# Side-chain requirements of a minibinder against a Vibrio acetyltransferase

The target is an acetyltransferase from Vibrio, or possibly one domain of it. The site extends from a loop and helix near its N-terminus to a surface formed largely by strands.

Target sequence: MIERLPSTDPSLIALSNTVFAELRNIYRPTVLAQQNKMTSTDDWTYFGYYLEQRLVAVASVKLSGDTLHLSALAVASTSRRKGVARYLISEVQKMFPHANQISVWCVEQTGNVNVFESLGFKVVESVESDYFELTNTSDEKATEVRLERKLVK

Starting sequence of the 65-residue minibinder: MLPGETLEEWFERFLRDLDRFLDRRFGRDPGLARERAAAREEYIEAFKDFAYEHFTLYFVAANAN

The two are predicted to dock like this:
Amino acid sequence: MIERLPSTDPSLIALSNTVFAELRNIYRPTVLAQQNKMTSTDDWTYFGYYLEQRLVAVASVKLSGDTLHLSALAVASTSRRKGVARYLISEVQKMFPHANQISVWCVEQTGNVNVFESLGFKVVESVESDYFELTNTSDEKATEVRLERKLVK
Amino acid sequence: MLPGETLEEWFERFLRDLDRFLDRRFGRDPGLARERAAAREEYIEAFKDFAYEHFTLYFVAANAN
């Protein structure tokens, strides 16, 4: 069951934080990102996927023009490799029938480019990050990659 | 975070939702008060990390296959 969740939902926050803690071994926010991001406002919409009354995945989306932006995708470790992310994205995109593409950013060094390519996304840009650095290196910037998938109507 | 909401307003809204969530899980059982309080602190720490990292855009750990 796919549900819209408030950004204050404790189960959403706990799952997201647990999953993204795994990535802290690879990259971390820069001091600049930490300072600048604390003043931001947003209107992202969060969704959760429940299996057997258990929250197994979350994601957030924001529609801008004809592009559905995807962020904060997290799948519980015990539910991985079962098509959970594919299903969640598919069901969420049905709620935005006028979107023509879906767009996501990820950090290349995590290996998540391959994950999104397996979901039908294609790389459309790559930049050296001002917002993320590699965890075990001094001052080495992470690489941010944007991927898009065209939505079939 | 809602449009126009400050971080403090978001946190206060989270605390209200958290207390409702904990009440559903622990009820008002005095024998669970210490467990409820420990869980509350754990969720508050998770919120601080979540809010901090929320603005960094790229929380992606999909193992979809």

The binder's first helix lies against target Thr8, Pro10 and Ile13. Its second helix runs past target Asn17 and Arg24 toward Pro29, and its C-terminal loop reaches target Phe20, Trp105 and Phe132. All structures and outcomes are computational predictions, not measurements. Each design makes one substitution in the running best and is compared with it.

## The helical face and the C-terminal loop

Phe47→Thr, in the binder's second helix, is computed to be unfavorable. The phenylalanine rests against target Ile13, whereas the threonine design cannot be placed with confidence. A small, polar side chain probably covers this hydrophobic spot poorly.

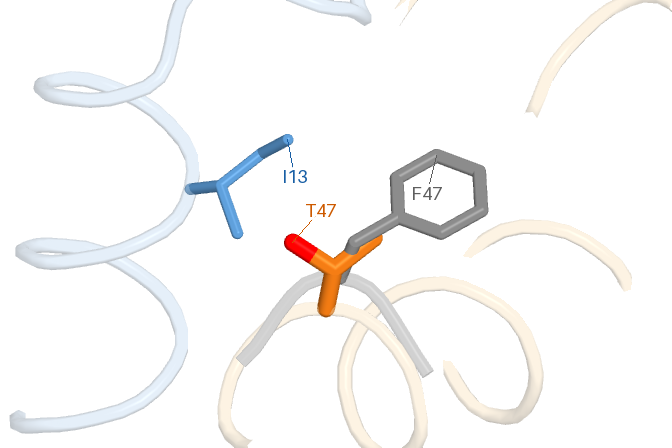
Phe47→Thr beside target Ile13, with the old side chain in gray, the new one in orange and the target's residues in blue. Only one of the repeated predictions is pictured each time, with dashes for its possible hydrogen bonds; the text counts only contacts that most of the models share.

In the first helix, Leu18→Arg is predicted to destabilize the complex. Leucine contacts target Pro10, and with arginine no reliable arrangement emerges. The nonpolar proline ring likely offers little compensation for partly burying a charge.

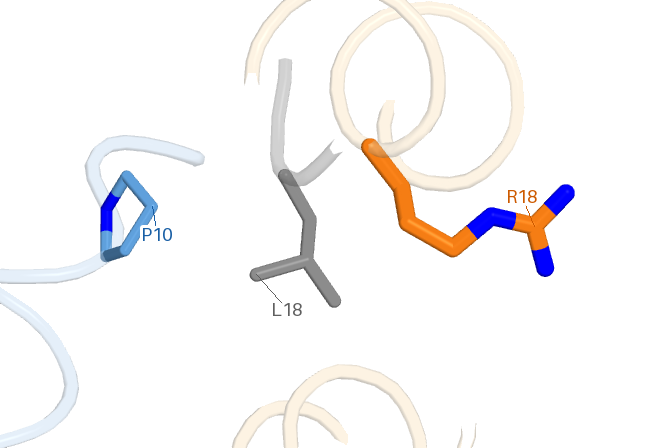
Leu18→Arg near target Pro10.

Val60→Arg, in the C-terminal loop, is predicted to stabilize the complex and becomes the running best. Valine touches target Asn112, while arginine, in a shifted pose, lies against target Trp105 and forms a salt bridge with Glu144. Binder Tyr58 gains contact with target Phe20 and a hydrogen bond to the backbone of target Leu23, and binder Thr56 trades target Phe132 for Gln34. Binder Phe47 and Tyr52 loosen from target Ile13 and Gln34, respectively. With so much moving, the gain cannot be assigned to the salt bridge alone.

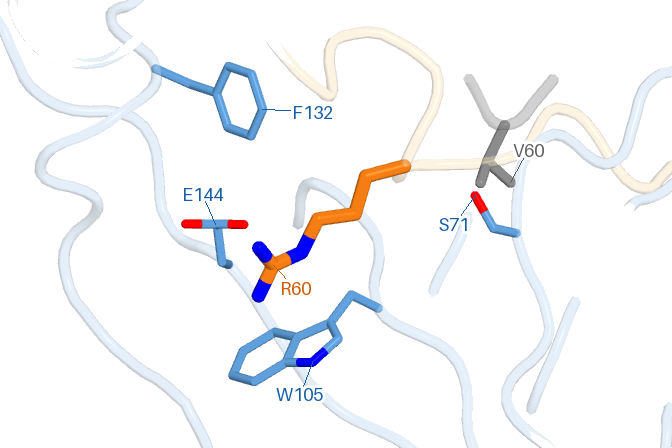
Val60→Arg with target Ser71, Trp105, Phe132 and Glu144, the old binder laid onto the new pose.

Ala46→Ser, in the second helix, is computed to be strongly unfavorable. The alanine's backbone hydrogen-bonds to target Asn17, and the serine design has no dependable placement. Serine keeps the same backbone groups, so the cost may come from a hydroxyl in close quarters or a weaker helix.

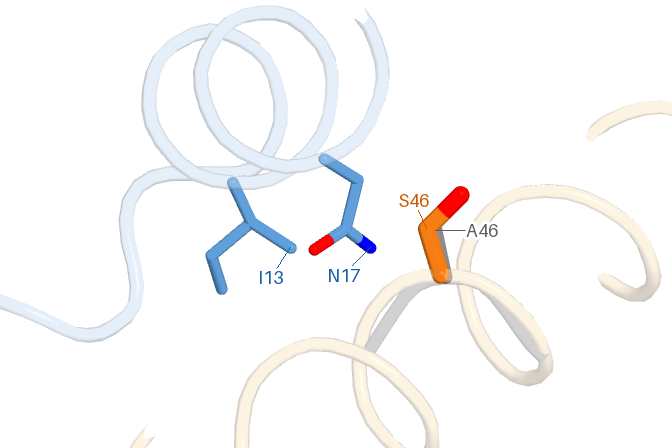
Ala46→Ser with target Ile13 and Asn17.

Back in the loop, Arg60→Leu leaves predicted stability about the same, and arginine stays. Leucine gives up the salt bridge but keeps target Trp105 and adds Cys106 and Phe132. Binder Tyr58 loses its contacts with target Phe20 and Leu23, and binder Ala61 leaves target Tyr27. Nonpolar packing may offset these losses, and a positive charge appears dispensable here.

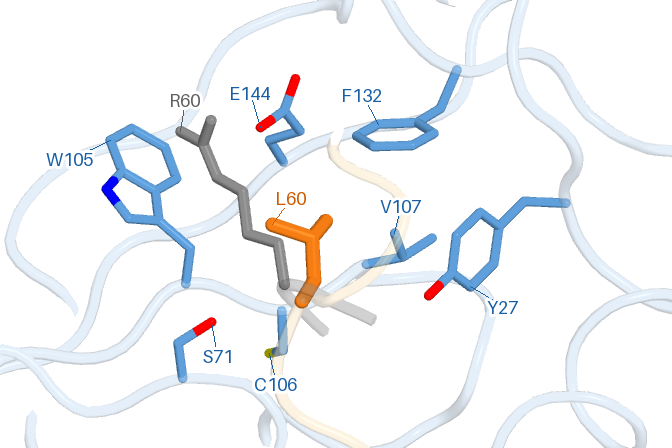
Arg60→Leu among target Trp105, Cys106, Phe132 and Glu144.

## The target's N-terminal segment and its Phe20 patch

Arg13→Ile, in the first helix, is predicted to destabilize the complex severely. Arginine both touches and hydrogen-bonds to target Thr8, while the isoleucine design's position is uncertain. A short, branched hydrocarbon cannot supply that polar contact and plausibly lacks the reach to meet this target loop.

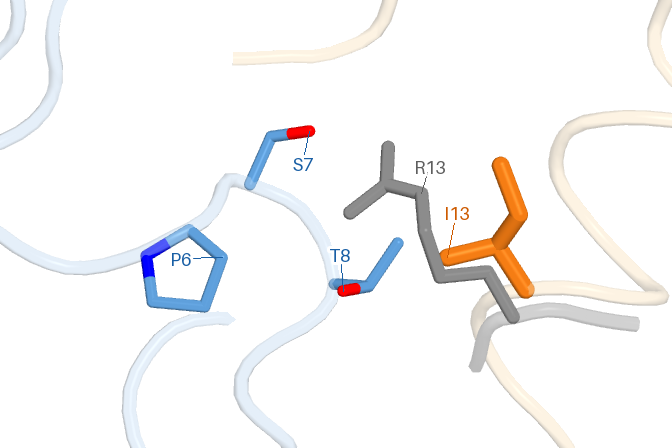
Arg13→Ile beside target Pro6, Ser7 and Thr8.

Phe47→Ile is computed to be highly unfavorable. The phenylalanine now only grazes target Ile13, yet replacing it leaves no trustworthy pose, so direct contact hardly explains the result. Isoleucine and threonine are both smaller and β-branched, which suggests that the ring supports the binder's own helical packing and that hydrophobicity alone is insufficient.

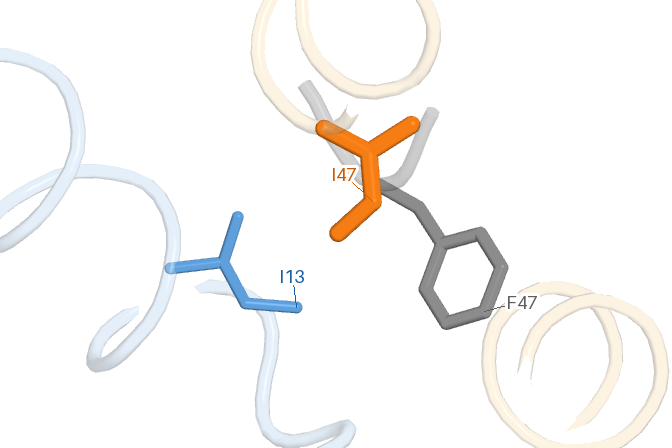
Phe47→Ile next to target Ile13.

In the binder's N-terminal loop, Pro3→Asn is computed to be unfavorable. Proline makes only marginal contact with target Thr41, and the asparagine design is not reliably positioned. The contacts do not account for this, although proline's rigidity may help order the loop.

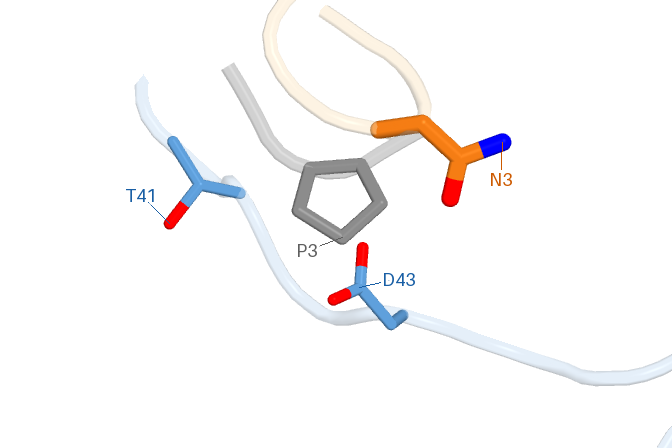
Pro3→Asn with target Thr41 and Asp43.

A large destabilization is predicted for Phe59→Asn in the C-terminal loop. Phenylalanine sits against target Phe20 and Ala72, and its backbone hydrogen-bonds to that of Ala72. With asparagine the binding mode is unresolved, consistent with the loss of a hydrophobic anchor that a small amide cannot replace.

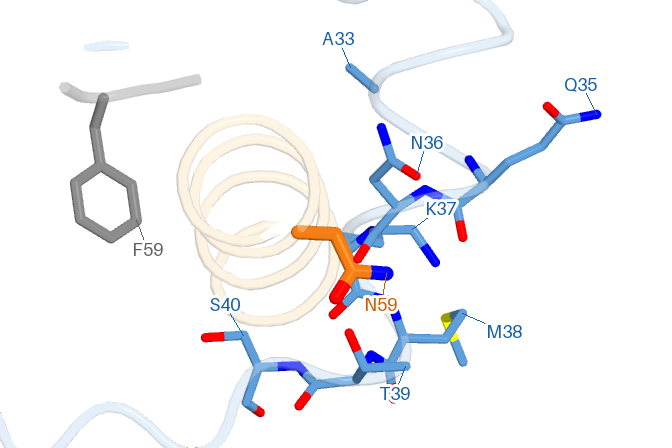
Phe59→Asn, with the variant laid onto the earlier pose and target Ala33, Asn36, Lys37 and Ser40 among the residues drawn.

Phe14→Met, in the first helix, is computed to be very unfavorable. The ring spans target Thr8 and Ile13, whereas methionine yields no convincing complex. Although also nonpolar, its flexible chain probably cannot reproduce a broad, rigid aromatic surface.

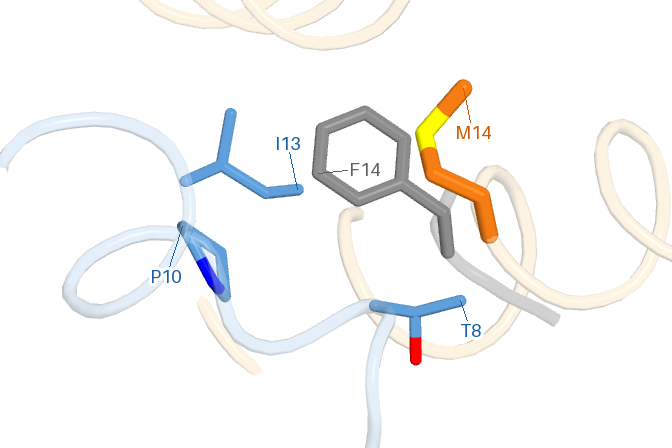
Phe14→Met with target Thr8, Pro10 and Ile13.

On the second helix, Tyr43→Arg is predicted to destabilize the complex greatly. Tyrosine leans on target Pro10, and the arginine design cannot be located with confidence. As at binder position 18, a charged side chain seems a poor partner for the proline, which typically packs well against aromatic rings.

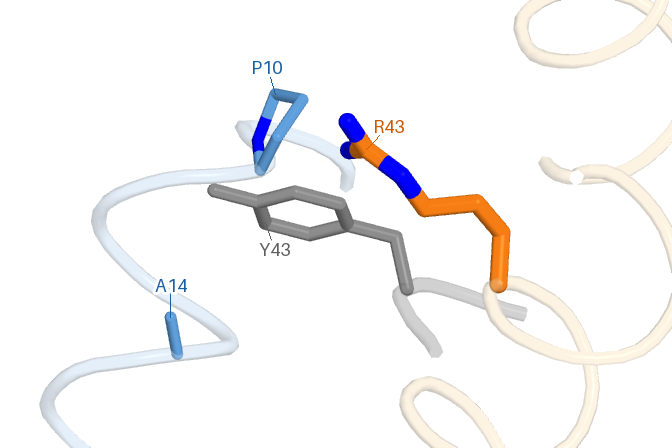
Tyr43→Arg near target Pro10 and Ala14.

Asp17→Thr, in the first helix, is computed to be unfavorable. Threonine still touches target Thr8 but lacks aspartate's hydrogen bond to it. Binder Arg13 also loses its hydrogen bond to that residue, and binder Ala61 parts from target Tyr27 and Val107. The carboxylate may therefore organize a small polar network around the target loop.

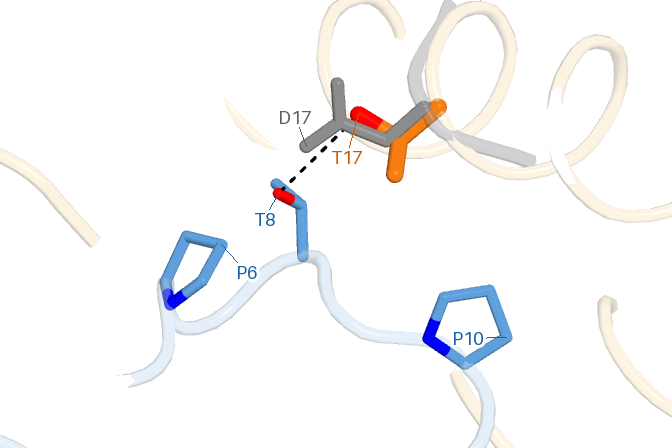
Asp17→Thr beside target Pro6, Thr8 and Pro10.

## The second helix and the target's strand surface

Asp49→Asn is computed to be favorable and joins Arg60 in the running best. From the second helix, aspartate only brushes target Asn17 and Arg24, whereas asparagine hydrogen-bonds to Asn17. Farther away, binder Trp10 gains a hydrogen bond to the backbone of target Ser7. An amide can donate as well as accept hydrogen bonds, which likely makes it the better partner for the target's asparagine.

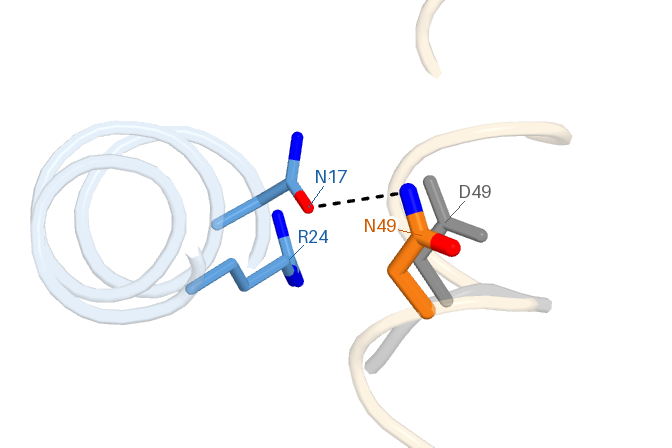
Asp49→Asn with target Asn17 and Arg24.

In the C-terminal loop, Tyr58→Ile is computed to be roughly neutral and is not retained. Tyrosine contacts target Phe20, Leu23, Arg24, Tyr27, Pro29 and Phe132 and hydrogen-bonds to the target backbone. Isoleucine keeps only the packing with Tyr27 and Phe132. The contacts do not explain this tolerance, though nonpolar contact with those target rings may be enough.

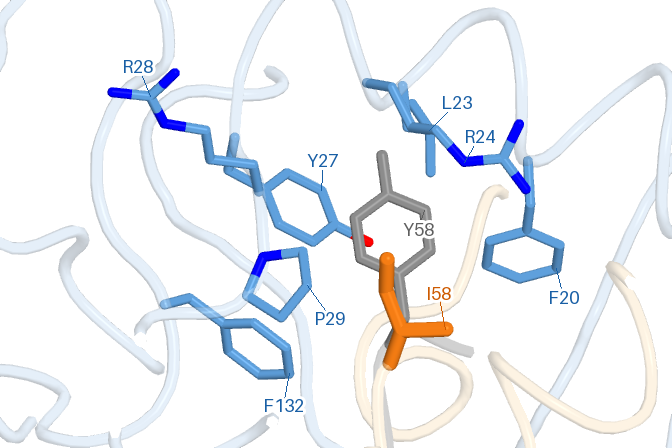
Tyr58→Ile among target Phe20, Leu23, Arg24, Tyr27, Pro29 and Phe132.

Leu57→Gly, just past the second helix, is predicted to stabilize the complex substantially and is carried forward. Both residues scarcely reach target Phe132, but with glycine, binder Asn49 settles against target Arg24 and binder Phe55 against target Lys37. The benefit is probably indirect. Glycine allows backbone angles that are costly for leucine, and may let the helix end and the loop turn with less strain.

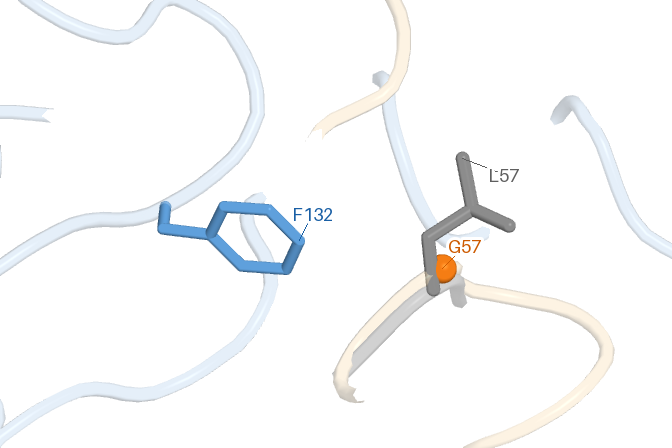
Leu57→Gly near target Phe132.

Within the second helix, Glu53→Asp makes little difference to predicted stability, so glutamate remains. Either acid forms a salt bridge with target Arg24, suggesting that chain length is flexible as long as the pairing survives. Among other adjustments, binder Asn49 loses its packing on that arginine and binder Ala62 meets target Leu73.

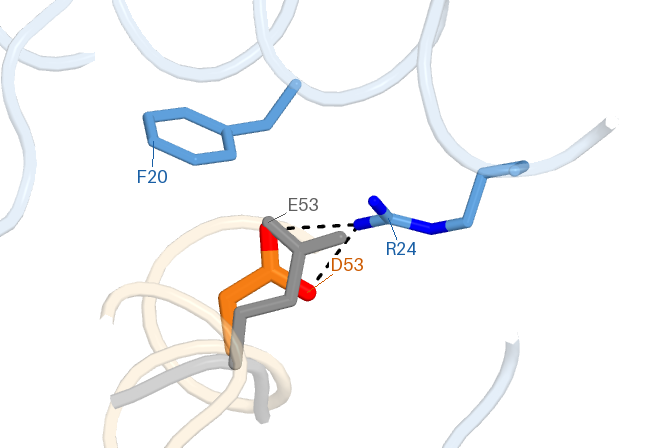
Glu53→Asp with target Phe20 and Arg24.

The computed effect of Arg60→Asn is close to neutral, and the running best is unchanged. Arginine by now only skims target Ser71, Trp105, Phe132 and Glu144. Asparagine hydrogen-bonds to target Ser71, while binder Phe55 loses target Lys37. Since leucine and asparagine each match arginine, the earlier gain may owe more to removing β-branched valine than to any particular new contact.

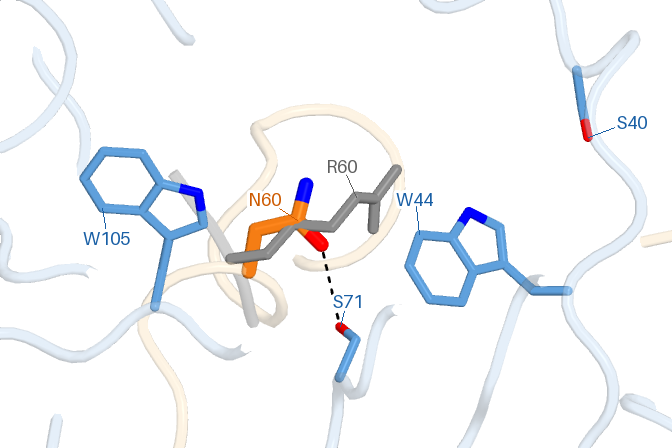
Arg60→Asn with target Ser40, Trp44, Ser71 and Trp105.

At the end of the second helix, Thr56→Phe is predicted to be strongly destabilizing. Threonine fits against target Pro29, Ala33 and Gln34, and phenylalanine loses the proline contact. Binder Phe55 leaves target Lys37, and binder Tyr58 loses target Phe20 and its hydrogen bond to Leu23. New contacts from binder Arg60 and Ala62 do not compensate. The ring is probably too bulky here and displaces its neighbors.

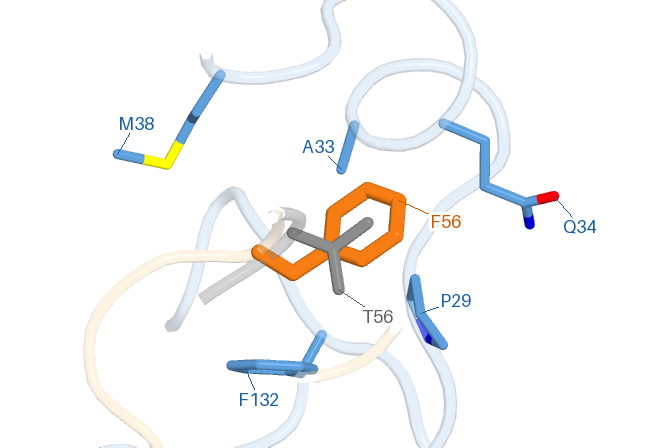
Thr56→Phe among target Pro29, Ala33, Gln34, Met38 and Phe132.

Ala61→Gly, in the C-terminal loop, is computed to be essentially neutral and is not kept. Alanine lightly touches target Trp105, Phe132 and Glu144. Glycine instead hydrogen-bonds through its backbone to target Tyr27, and binder Arg13 gains a hydrogen bond to target Thr8. Greater loop flexibility may cancel whatever these bonds add.

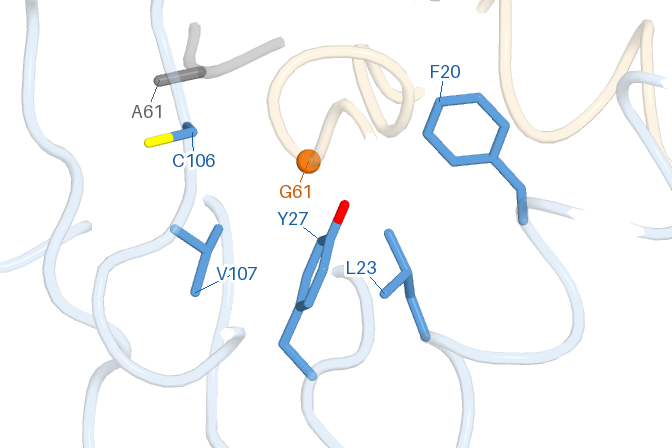
Ala61→Gly with target Phe20, Leu23, Tyr27, Cys106 and Val107, the old binder laid onto the new pose.

## The interface as a whole

The best design overall carries Asp49→Asn + Leu57→Gly + Val60→Arg. It is computed to be far more favorable than the start, and its interface is predicted with confidence.

Final sequence: MLPGETLEEWFERFLRDLDRFLDRRFGRDPGLARERAAAREEYIEAFKNFAYEHFTGYFRAANAN

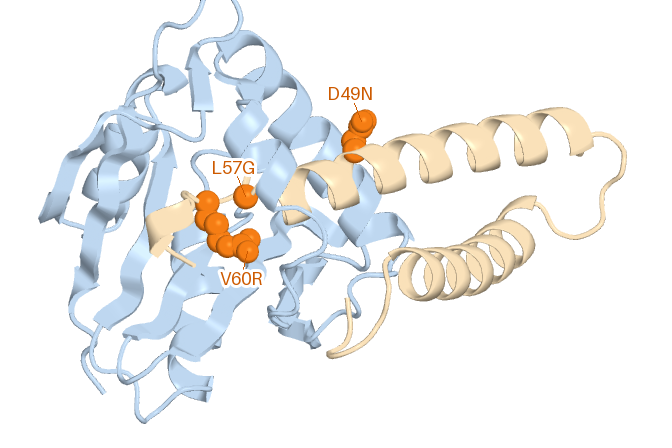
The final complex, with the target in pale blue, the binder in pale orange and the side chains that differ from the start as orange spheres.

Against target Thr8, Pro10 and Ile13, the predictions favor a largely aromatic binder face of Phe14, Leu18, Tyr43 and Phe47, edged by polar Arg13 and Asp17. Along the second helix they favor small Ala46, a neutral amide at position 49 facing target Asn17, and compact Thr56 against target Pro29. Either acid serves at binder position 53, opposite target Arg24.

In the binder's loops, the predictions favor Pro3, glycine at position 57, and the ring of Phe59 against target Phe20 and Ala72. Binder position 60 accepts arginine, leucine or asparagine, position 58 tolerates isoleucine, and position 61 tolerates glycine. They disfavor arginine against target Pro10, the tested nonaromatic replacements at binder positions 14, 43, 47 and 59, and β-branched replacements for binder Arg13 and Asp17, as well as serine at position 46, a bulky ring at 56 and valine at 60.